Student: The target is archaemetzincin from Pyrobaculum aerophilum: MRPRITVVAPSRIKPLEIPEFTTIWQFKDIDISHFLDLARGQCRADKVVEALSNGVKSPTVYVLDCDGYYPGLNFVFGLAVPVLKTAVVFTARLVGPRFEERLVKEITHEAGHLYGLAHCANPSCVMYFSNSLLDTDRKSPYFCPKCRENLARIL

The starting nanobody, numbered sequentially along its chain, is: QLQLVESGGGLVQAGGSMRLSCAASGTISGYVVGWHRQAPGKQRELVAKIVFTTTFYDDSVKGRFTISRDNTKNTVYLQMNSLKVEDTAVYYCAAQPLAFPELLYWGQGTQVTVSS

Computed backbone of the complex, before any changes:
Amino acid sequence: MRPRITVVAPSRIKPLEIPEFTTIWQFKDIDISHFLDLARGQCRADKVVEALSNGVKSPTVYVLDCDGYYPGLNFVFGLAVPVLKTAVVFTARLVGPRFEERLVKEITHEAGHLYGLAHCANPSCVMYFSNSLLDTDRKSPYFCPKCRENLARIL
Amino acid sequence: QLQLVESGGGLVQAGGSMRLSCAASGTISGYVVGWHRQAPGKQRELVAKIVFTTTFYDDSVKGRFTISRDNTKNTVYLQMNSLKVEDTAVYYCAAQPLAFPELLYWGQGTQVTVSS
């Protein structure tokens, strides 16, 4: 049986199939203005997760319509804090005809972190750290064999 | 690479108190930080960790130990009260960056010895 996650997304996003997880979809239009670094025009990913983790009791991925960053990186597609069971995925750089494919991959990536997976060196694995949208488009929406073995040991 | 230096260890009688400090070479606000310990002949085990304002403790130390941090000083603390002989170990500070969970930085450790 696939591990479970909750995805909390803006109301404009329809439920998507996440092949690696049993997914519970919830819809909430979260006001991002509290998270904006106005000089950058971006949301600070760690502050987002800190704020949204309150009351979270099971692995949850928030999808936000913001461009995210983390200090030391010009942008991130998401951030997971496994001890708080909370992750975020930012949609601003995923837009275009492949949006749904990209969103599935980034949700799967952050959910993998919530279940204890590290980044993977295999560029075809969903756990590969994407430095660009091209990296996301090249990787599959699935765990590679090594990451799947690691996940099996954790579950 | 983040560097961590522990201090405050030493000899203390059972029932006593001790405060450990861990000085970091850089900003720790984007890290999960914590304390582990390794008793003679045992594996290293988690004692406490903190992310943002949320704390986690091993059951053996709950109610006796308190983890805290001061982000302006880049320092993590472990207040240890009601010490027991079985708390005798080398205590290690650890830090894990939020964005790169595969990375884990360790200090060199500080000895805590609790005498009966």

How does it sit?

Tutor: All structures and binding outcomes here are computed, not measured. The binder's CDR2 lies against target Val83 and Leu84, its CDR3 reaches target Tyr70, His113, His119 and Phe129, and its CDR1 backbone hydrogen-bonds to Tyr70.

Student: Binder Leu98 and Ala99 touch target Tyr70, and Leu98 also meets Val81. Could you tell me whether L98Y with A99Y improves affinity?

Tutor: No, predicted affinity drops sharply, with no reliable binding arrangement. Two added rings may crowd this surface.

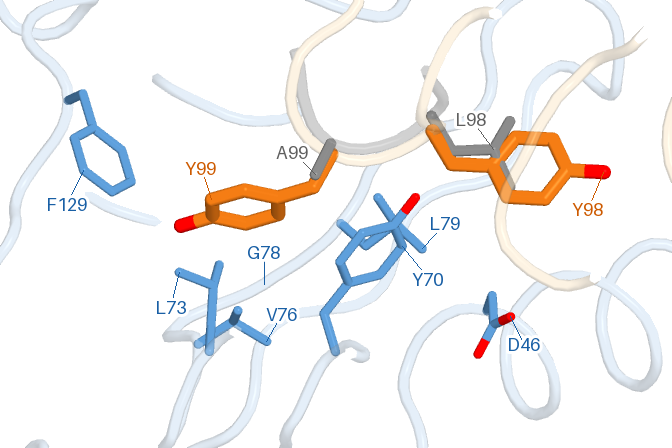
L98Y and A99Y near target Tyr70, Leu79 and Phe129, with old side chains gray, new ones orange and target residues blue. Throughout, dashed lines are the polar contacts of just the one model drawn; a bond that most other predictions lack is treated as absent in the text.

Student: Binder Lys49 touches target Val83, while Phe52 meets target Asp46, Glu50 and Leu84. Assess whether K49R with F52K damages binding.

Tutor: It does; predicted binding suffers badly. Placement is uncertain, but trading phenylalanine for a charge may sacrifice hydrophobic contact.

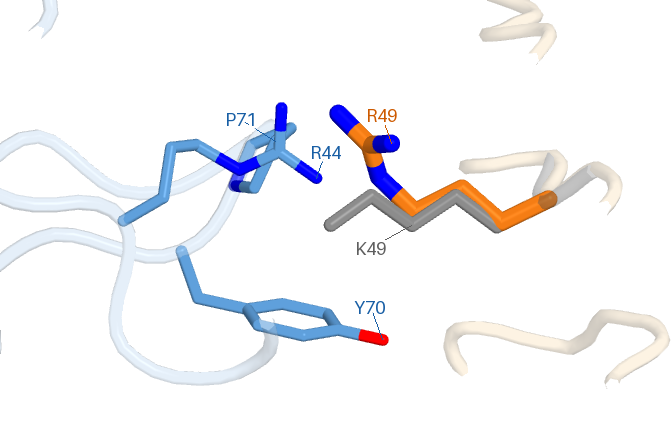
K49R, with the old binder laid onto the new pose, near target Arg44, Tyr70 and Pro71.

Student: Binder Val51 touches target Val83 and Leu84, Ala99 meets Tyr70, and Glu102 hydrogen-bonds to His119. Estimate whether combining V51Y, A99W and E102F improves, impairs or maintains binding.

Tutor: It likely impairs binding greatly, and no dependable pose emerges. All three add bulk, and phenylalanine cannot supply glutamate's hydrogen bond.

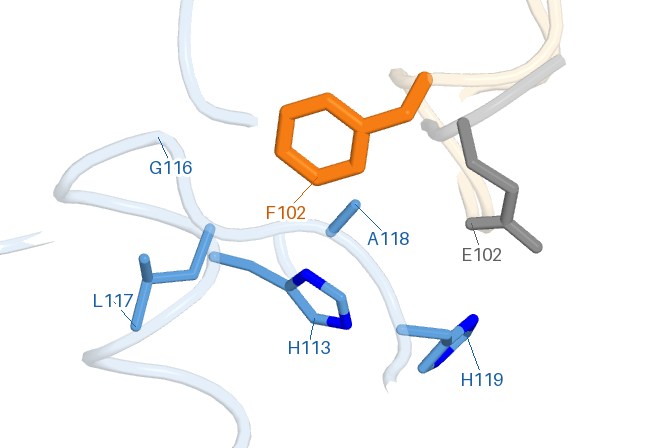
E102F near target His113, Ala118 and His119.

Student: Binder Lys49 rests on target Val83, and Pro101 on His113. Should I prioritize K49M with P101T?

Tutor: No, deprioritize it; predicted binding falls. Met49 only grazes target Val83, and Thr101 skims His113, Leu117 and Ala118, suggesting a looser fit despite new contacts elsewhere.

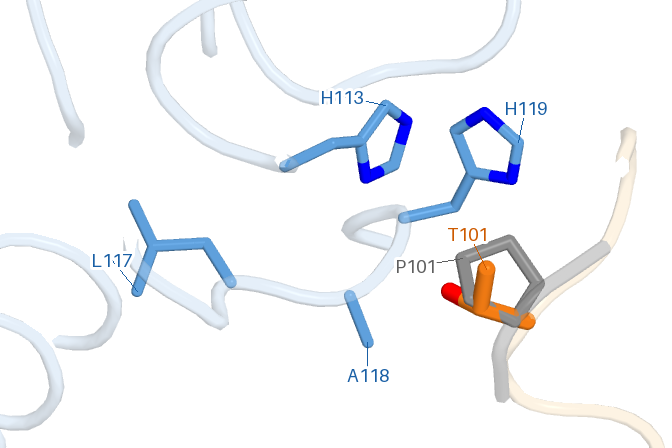
P101T near target His113, Leu117 and Ala118.

Student: I'm thinking about K49E with F52H, changing the side chains against target Val83 and against Asp46, Glu50 and Leu84. Worth it?

Tutor: Probably not; binding is predicted to fall steeply, leaving the pose unresolved. Glutamate and the more polar ring may suit the hydrophobic patch poorly.

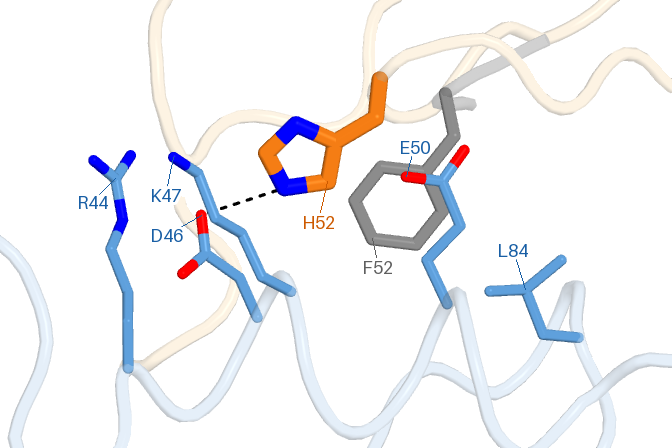
F52H near target Asp46, Glu50 and Leu84.

Student: Binder Gly30 hydrogen-bonds through its backbone to target Tyr70; Leu103 has no lasting contact. Before I order G30L with L103N, does the pair hurt binding?

Tutor: No, it is predicted to help greatly. Leu30 keeps that bond and adds contact with target Asp46, Tyr70 and Pro71, plausibly filling space glycine leaves empty. Binder Ala99 and Glu102 gain hydrogen bonds too. Asn103 stays off the interface, though it could contribute indirectly. This mutant becomes the running best.

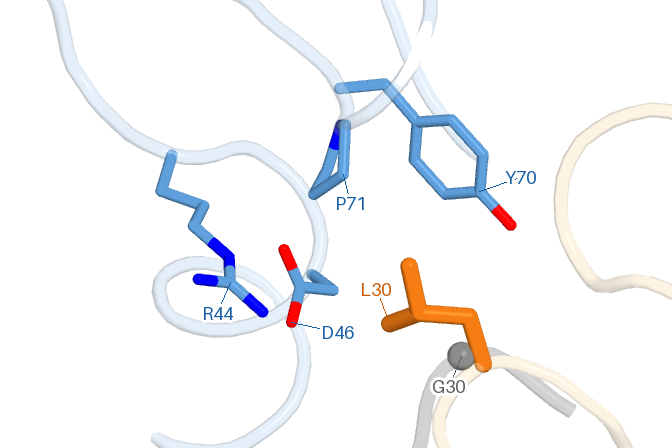
G30L near target Asp46, Tyr70 and Pro71.

Student: Binder Leu98 touches target Tyr70 and Val81, and Glu102 hydrogen-bonds to His119's side chain and backbone. Could you tell me whether L98F with E102T improves affinity over the running best?

Tutor: No, modelled affinity drops heavily, without a trustworthy pose. Threonine may be too short for those bonds, or phenylalanine too broad for leucine's place.

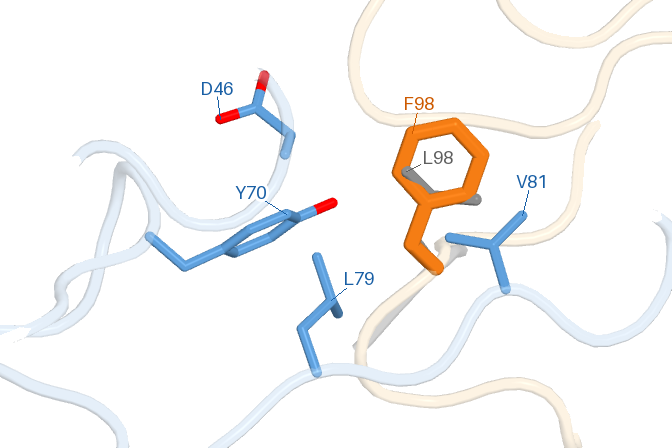
L98F near target Tyr70, Leu79 and Val81.

Student: Binder Val32 grazes target Val83, while Val51 meets target Val81, Val83 and Leu84. Assess whether V32F with V51T damages binding.

Tutor: It does; computed binding suffers severely. The binder's position is uncertain, so a crowding ring or a hydroxyl among hydrophobic neighbours is only a possible cause.

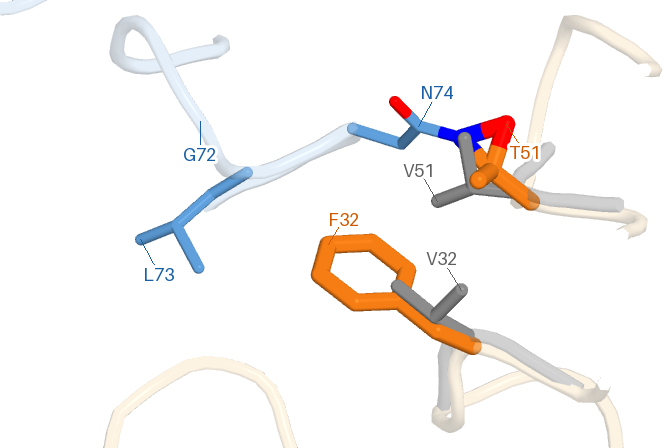
V51T and V32F, with the old binder laid onto the new pose, near target Gly72, Leu73 and Asn74.

Student: Binder Leu30 covers target Asp46, Tyr70 and Pro71, and Val32 brushes Val83. Estimate what L30G with V32L does to binding.

Tutor: It likely impairs it. Gly30 keeps only the backbone bond, and Leu32 finds no stable contact. This supports a role for the Leu30 side chain, without isolating it.

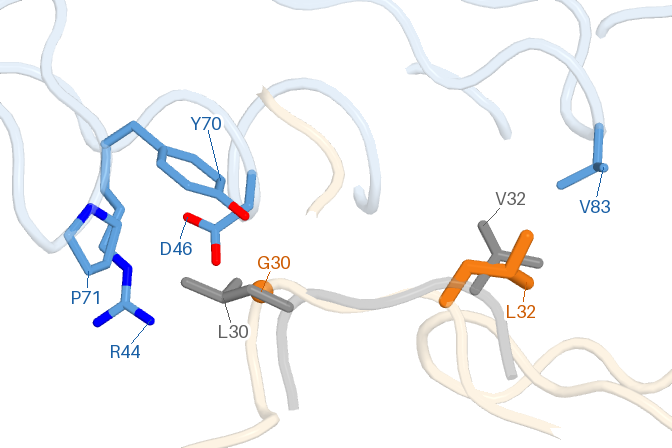
L30G and V32L near target Asp46, Tyr70, Pro71 and Val83.

Student: Binder Leu30 has those same contacts, Phe52 meets target Asp46, Glu50 and Leu84, and Phe56 covers Val83 and Leu84. Should I prioritize L30I, F52L and F56Y together?

Tutor: No; predicted binding falls a long way. Ile30 loses target Asp46, Leu52 retains only Glu50, and Tyr56 only Val83. Binder Val51 and Thr54 also leave target Leu84, and uncovering it probably outweighs new hydrogen bonds from binder Thr53 to Glu50.

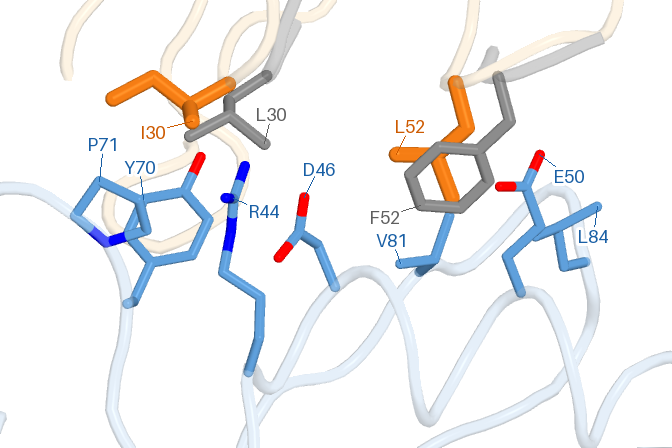
L30I and F52L near target Asp46, Glu50, Tyr70 and Leu84.

Student: Binder Phe52 sits on target Asp46, Glu50 and Leu84, Leu98 on Tyr70 and Val81, and Pro101 on His113. Is combining F52R, L98F and P101Y worth it?

Tutor: Probably not; a large loss is predicted, with no convincing pose. Added charge, added bulk or losing proline's rigidity could each be responsible.

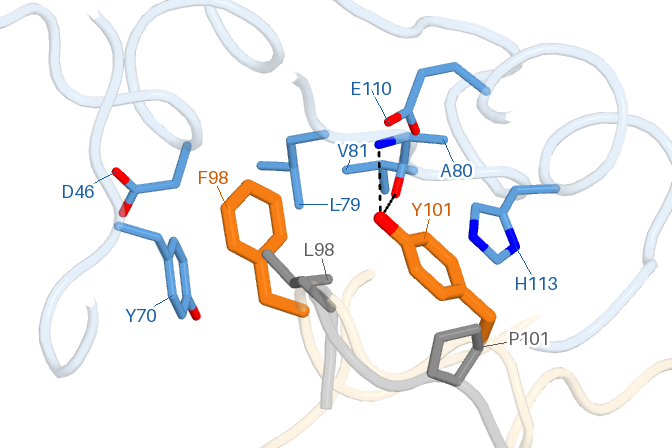
P101Y and L98F near target Tyr70, Val81 and His113.

Student: Before I order K49I with P101L, replacing the side chains against target Val83 and His113, does that hurt binding?

Tutor: Yes, predicted binding suffers greatly. Ile49 hardly reaches target Val83, and Leu101 meets Pro82 instead of His113. Binder Ala99 loses its hydrogen bond to Tyr70, suggesting that CDR3 shifts.

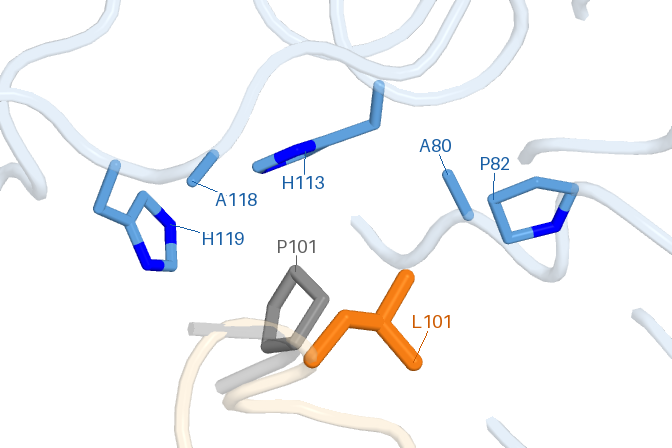
P101L near target Pro82 and His113.

Student: Binder Val32 brushes target Val83, Ala99 touches and hydrogen-bonds to Tyr70, and Phe100 meets Leu73, His119 and Phe129. Could you tell me whether V32L, A99L and F100S together improve affinity?

Tutor: No, predicted affinity is about steady, so the running best stands. Leu99 reaches target Tyr70, Leu73, Val76, Leu79 and Phe129, while Ser100 only skims His119 and Leu32 brushes Val83. A gain at 99 may offset a loss at 100.

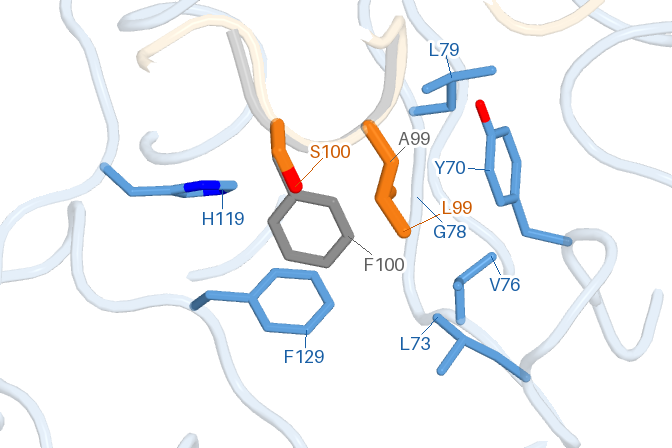
A99L and F100S near target Tyr70, Leu79, His119 and Phe129.

Student: Binder Thr53 grazes target Glu50, Thr54 touches Leu84, and Ala99 holds Tyr70. Assess whether combining T53S, T54I and A99L damages binding.

Tutor: It doesn't; predicted binding improves, and all three join the running best. Ser53 and Ile54 keep the same partners, while Leu99 nestles among target Tyr70, Val76, Leu79 and Phe129. Filling that hydrophobic patch while retaining binder Phe100 plausibly helps, though the other replacements may contribute.

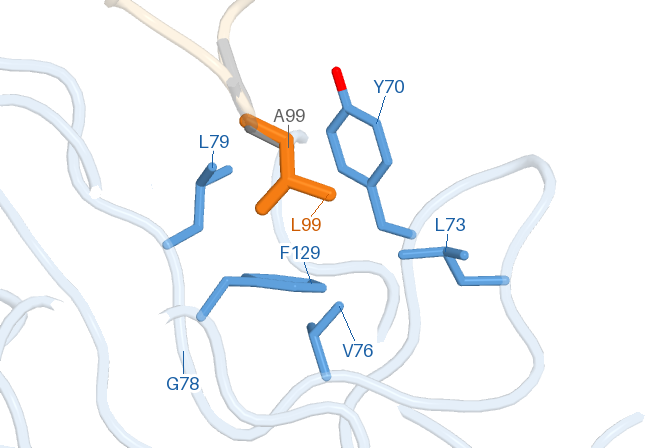
A99L near target Tyr70, Val76, Leu79 and Phe129.

Student: Binder Ser29 and Pro97 have no persistent target contact. Estimate how S29D with P97D affects binding.

Tutor: The pair likely maintains it, and neither is kept. Asp29 finds no partner; Asp97 hydrogen-bonds to target Tyr70, but binder Leu30 and Glu102 each lose a hydrogen bond, perhaps cancelling the benefit.

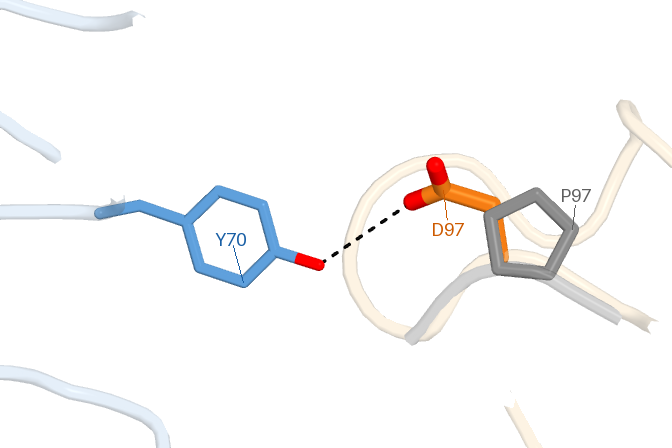
P97D near target Tyr70.

Student: Binder Lys49 touches target Val83, and Leu98 meets Tyr70 and Val81. Should I prioritize K49W with L98Y?

Tutor: No, deprioritize it; modelled binding falls sharply. Trp49 retains target Val83, and Tyr98 meets Asp46, Leu79 and Val81. However, binder Leu30 loses Asp46 and Tyr70, suggesting that the larger ring at 98 displaces it.

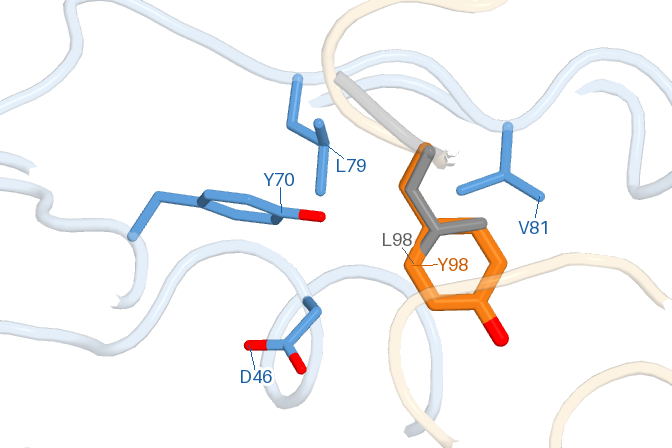
L98Y near target Asp46, Tyr70, Leu79 and Val81.

Student: Binder Ile28 lacks consistent contact, and Val32 brushes target Val83. I'm thinking about I28V with V32L. Worth it?

Tutor: Probably, yes. A slight gain is predicted, and both are kept. Val28 remains off the interface and Leu32 only brushes Val83, so the contacts don't explain it.

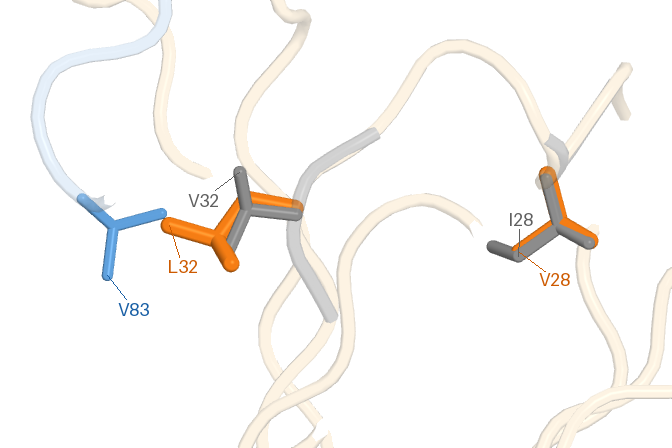
V32L and I28V with target Val83.

Student: Which design is best overall?

Tutor: That mutant, predicted to bind far better than the start. It carries I28V, G30L, V32L, T53S, T54I, A99L and L103N: QLQLVESGGGLVQAGGSMRLSCAASGTVSLYLVGWHRQAPGKQRELVAKIVFSITFYDDSVKGRFTISRDNTKNTVYLQMNSLKVEDTAVYYCAAQPLLFPENLYWGQGTQVTVSS

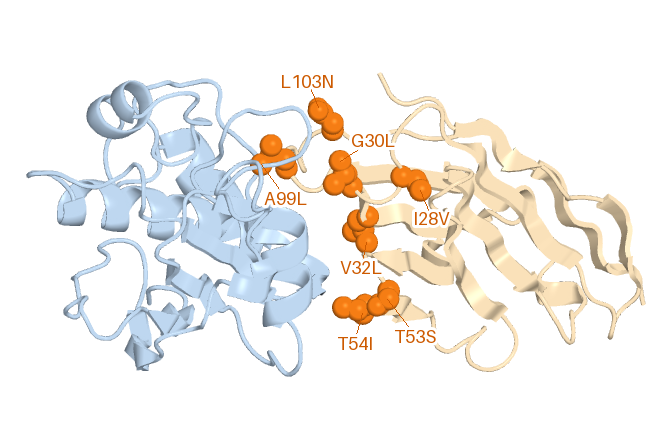
The final complex, with the target pale blue, the binder pale orange and side chains that differ from the start as orange spheres.

Student: What does this target want from a binder?

Tutor: The predictions favor well-fitted hydrophobic side chains: leucine at 30 against target Tyr70 and Pro71, at 98 against Val81, and at 99 against Val76, Leu79 and Phe129. Binder Val51, Phe52, Ile54 and Phe56 surround target Leu84, with binder Lys49 against Val83. Binder Phe100 and Pro101 cover target Phe129 and His113, while Glu102 supplies hydrogen bonds to His119.

They disfavor aromatic rings at 98, a return to glycine at 30, and every replacement tried at 49, 51, 52, 101 and 102. Those changes always come in combinations, so the caution about any single position is an inference.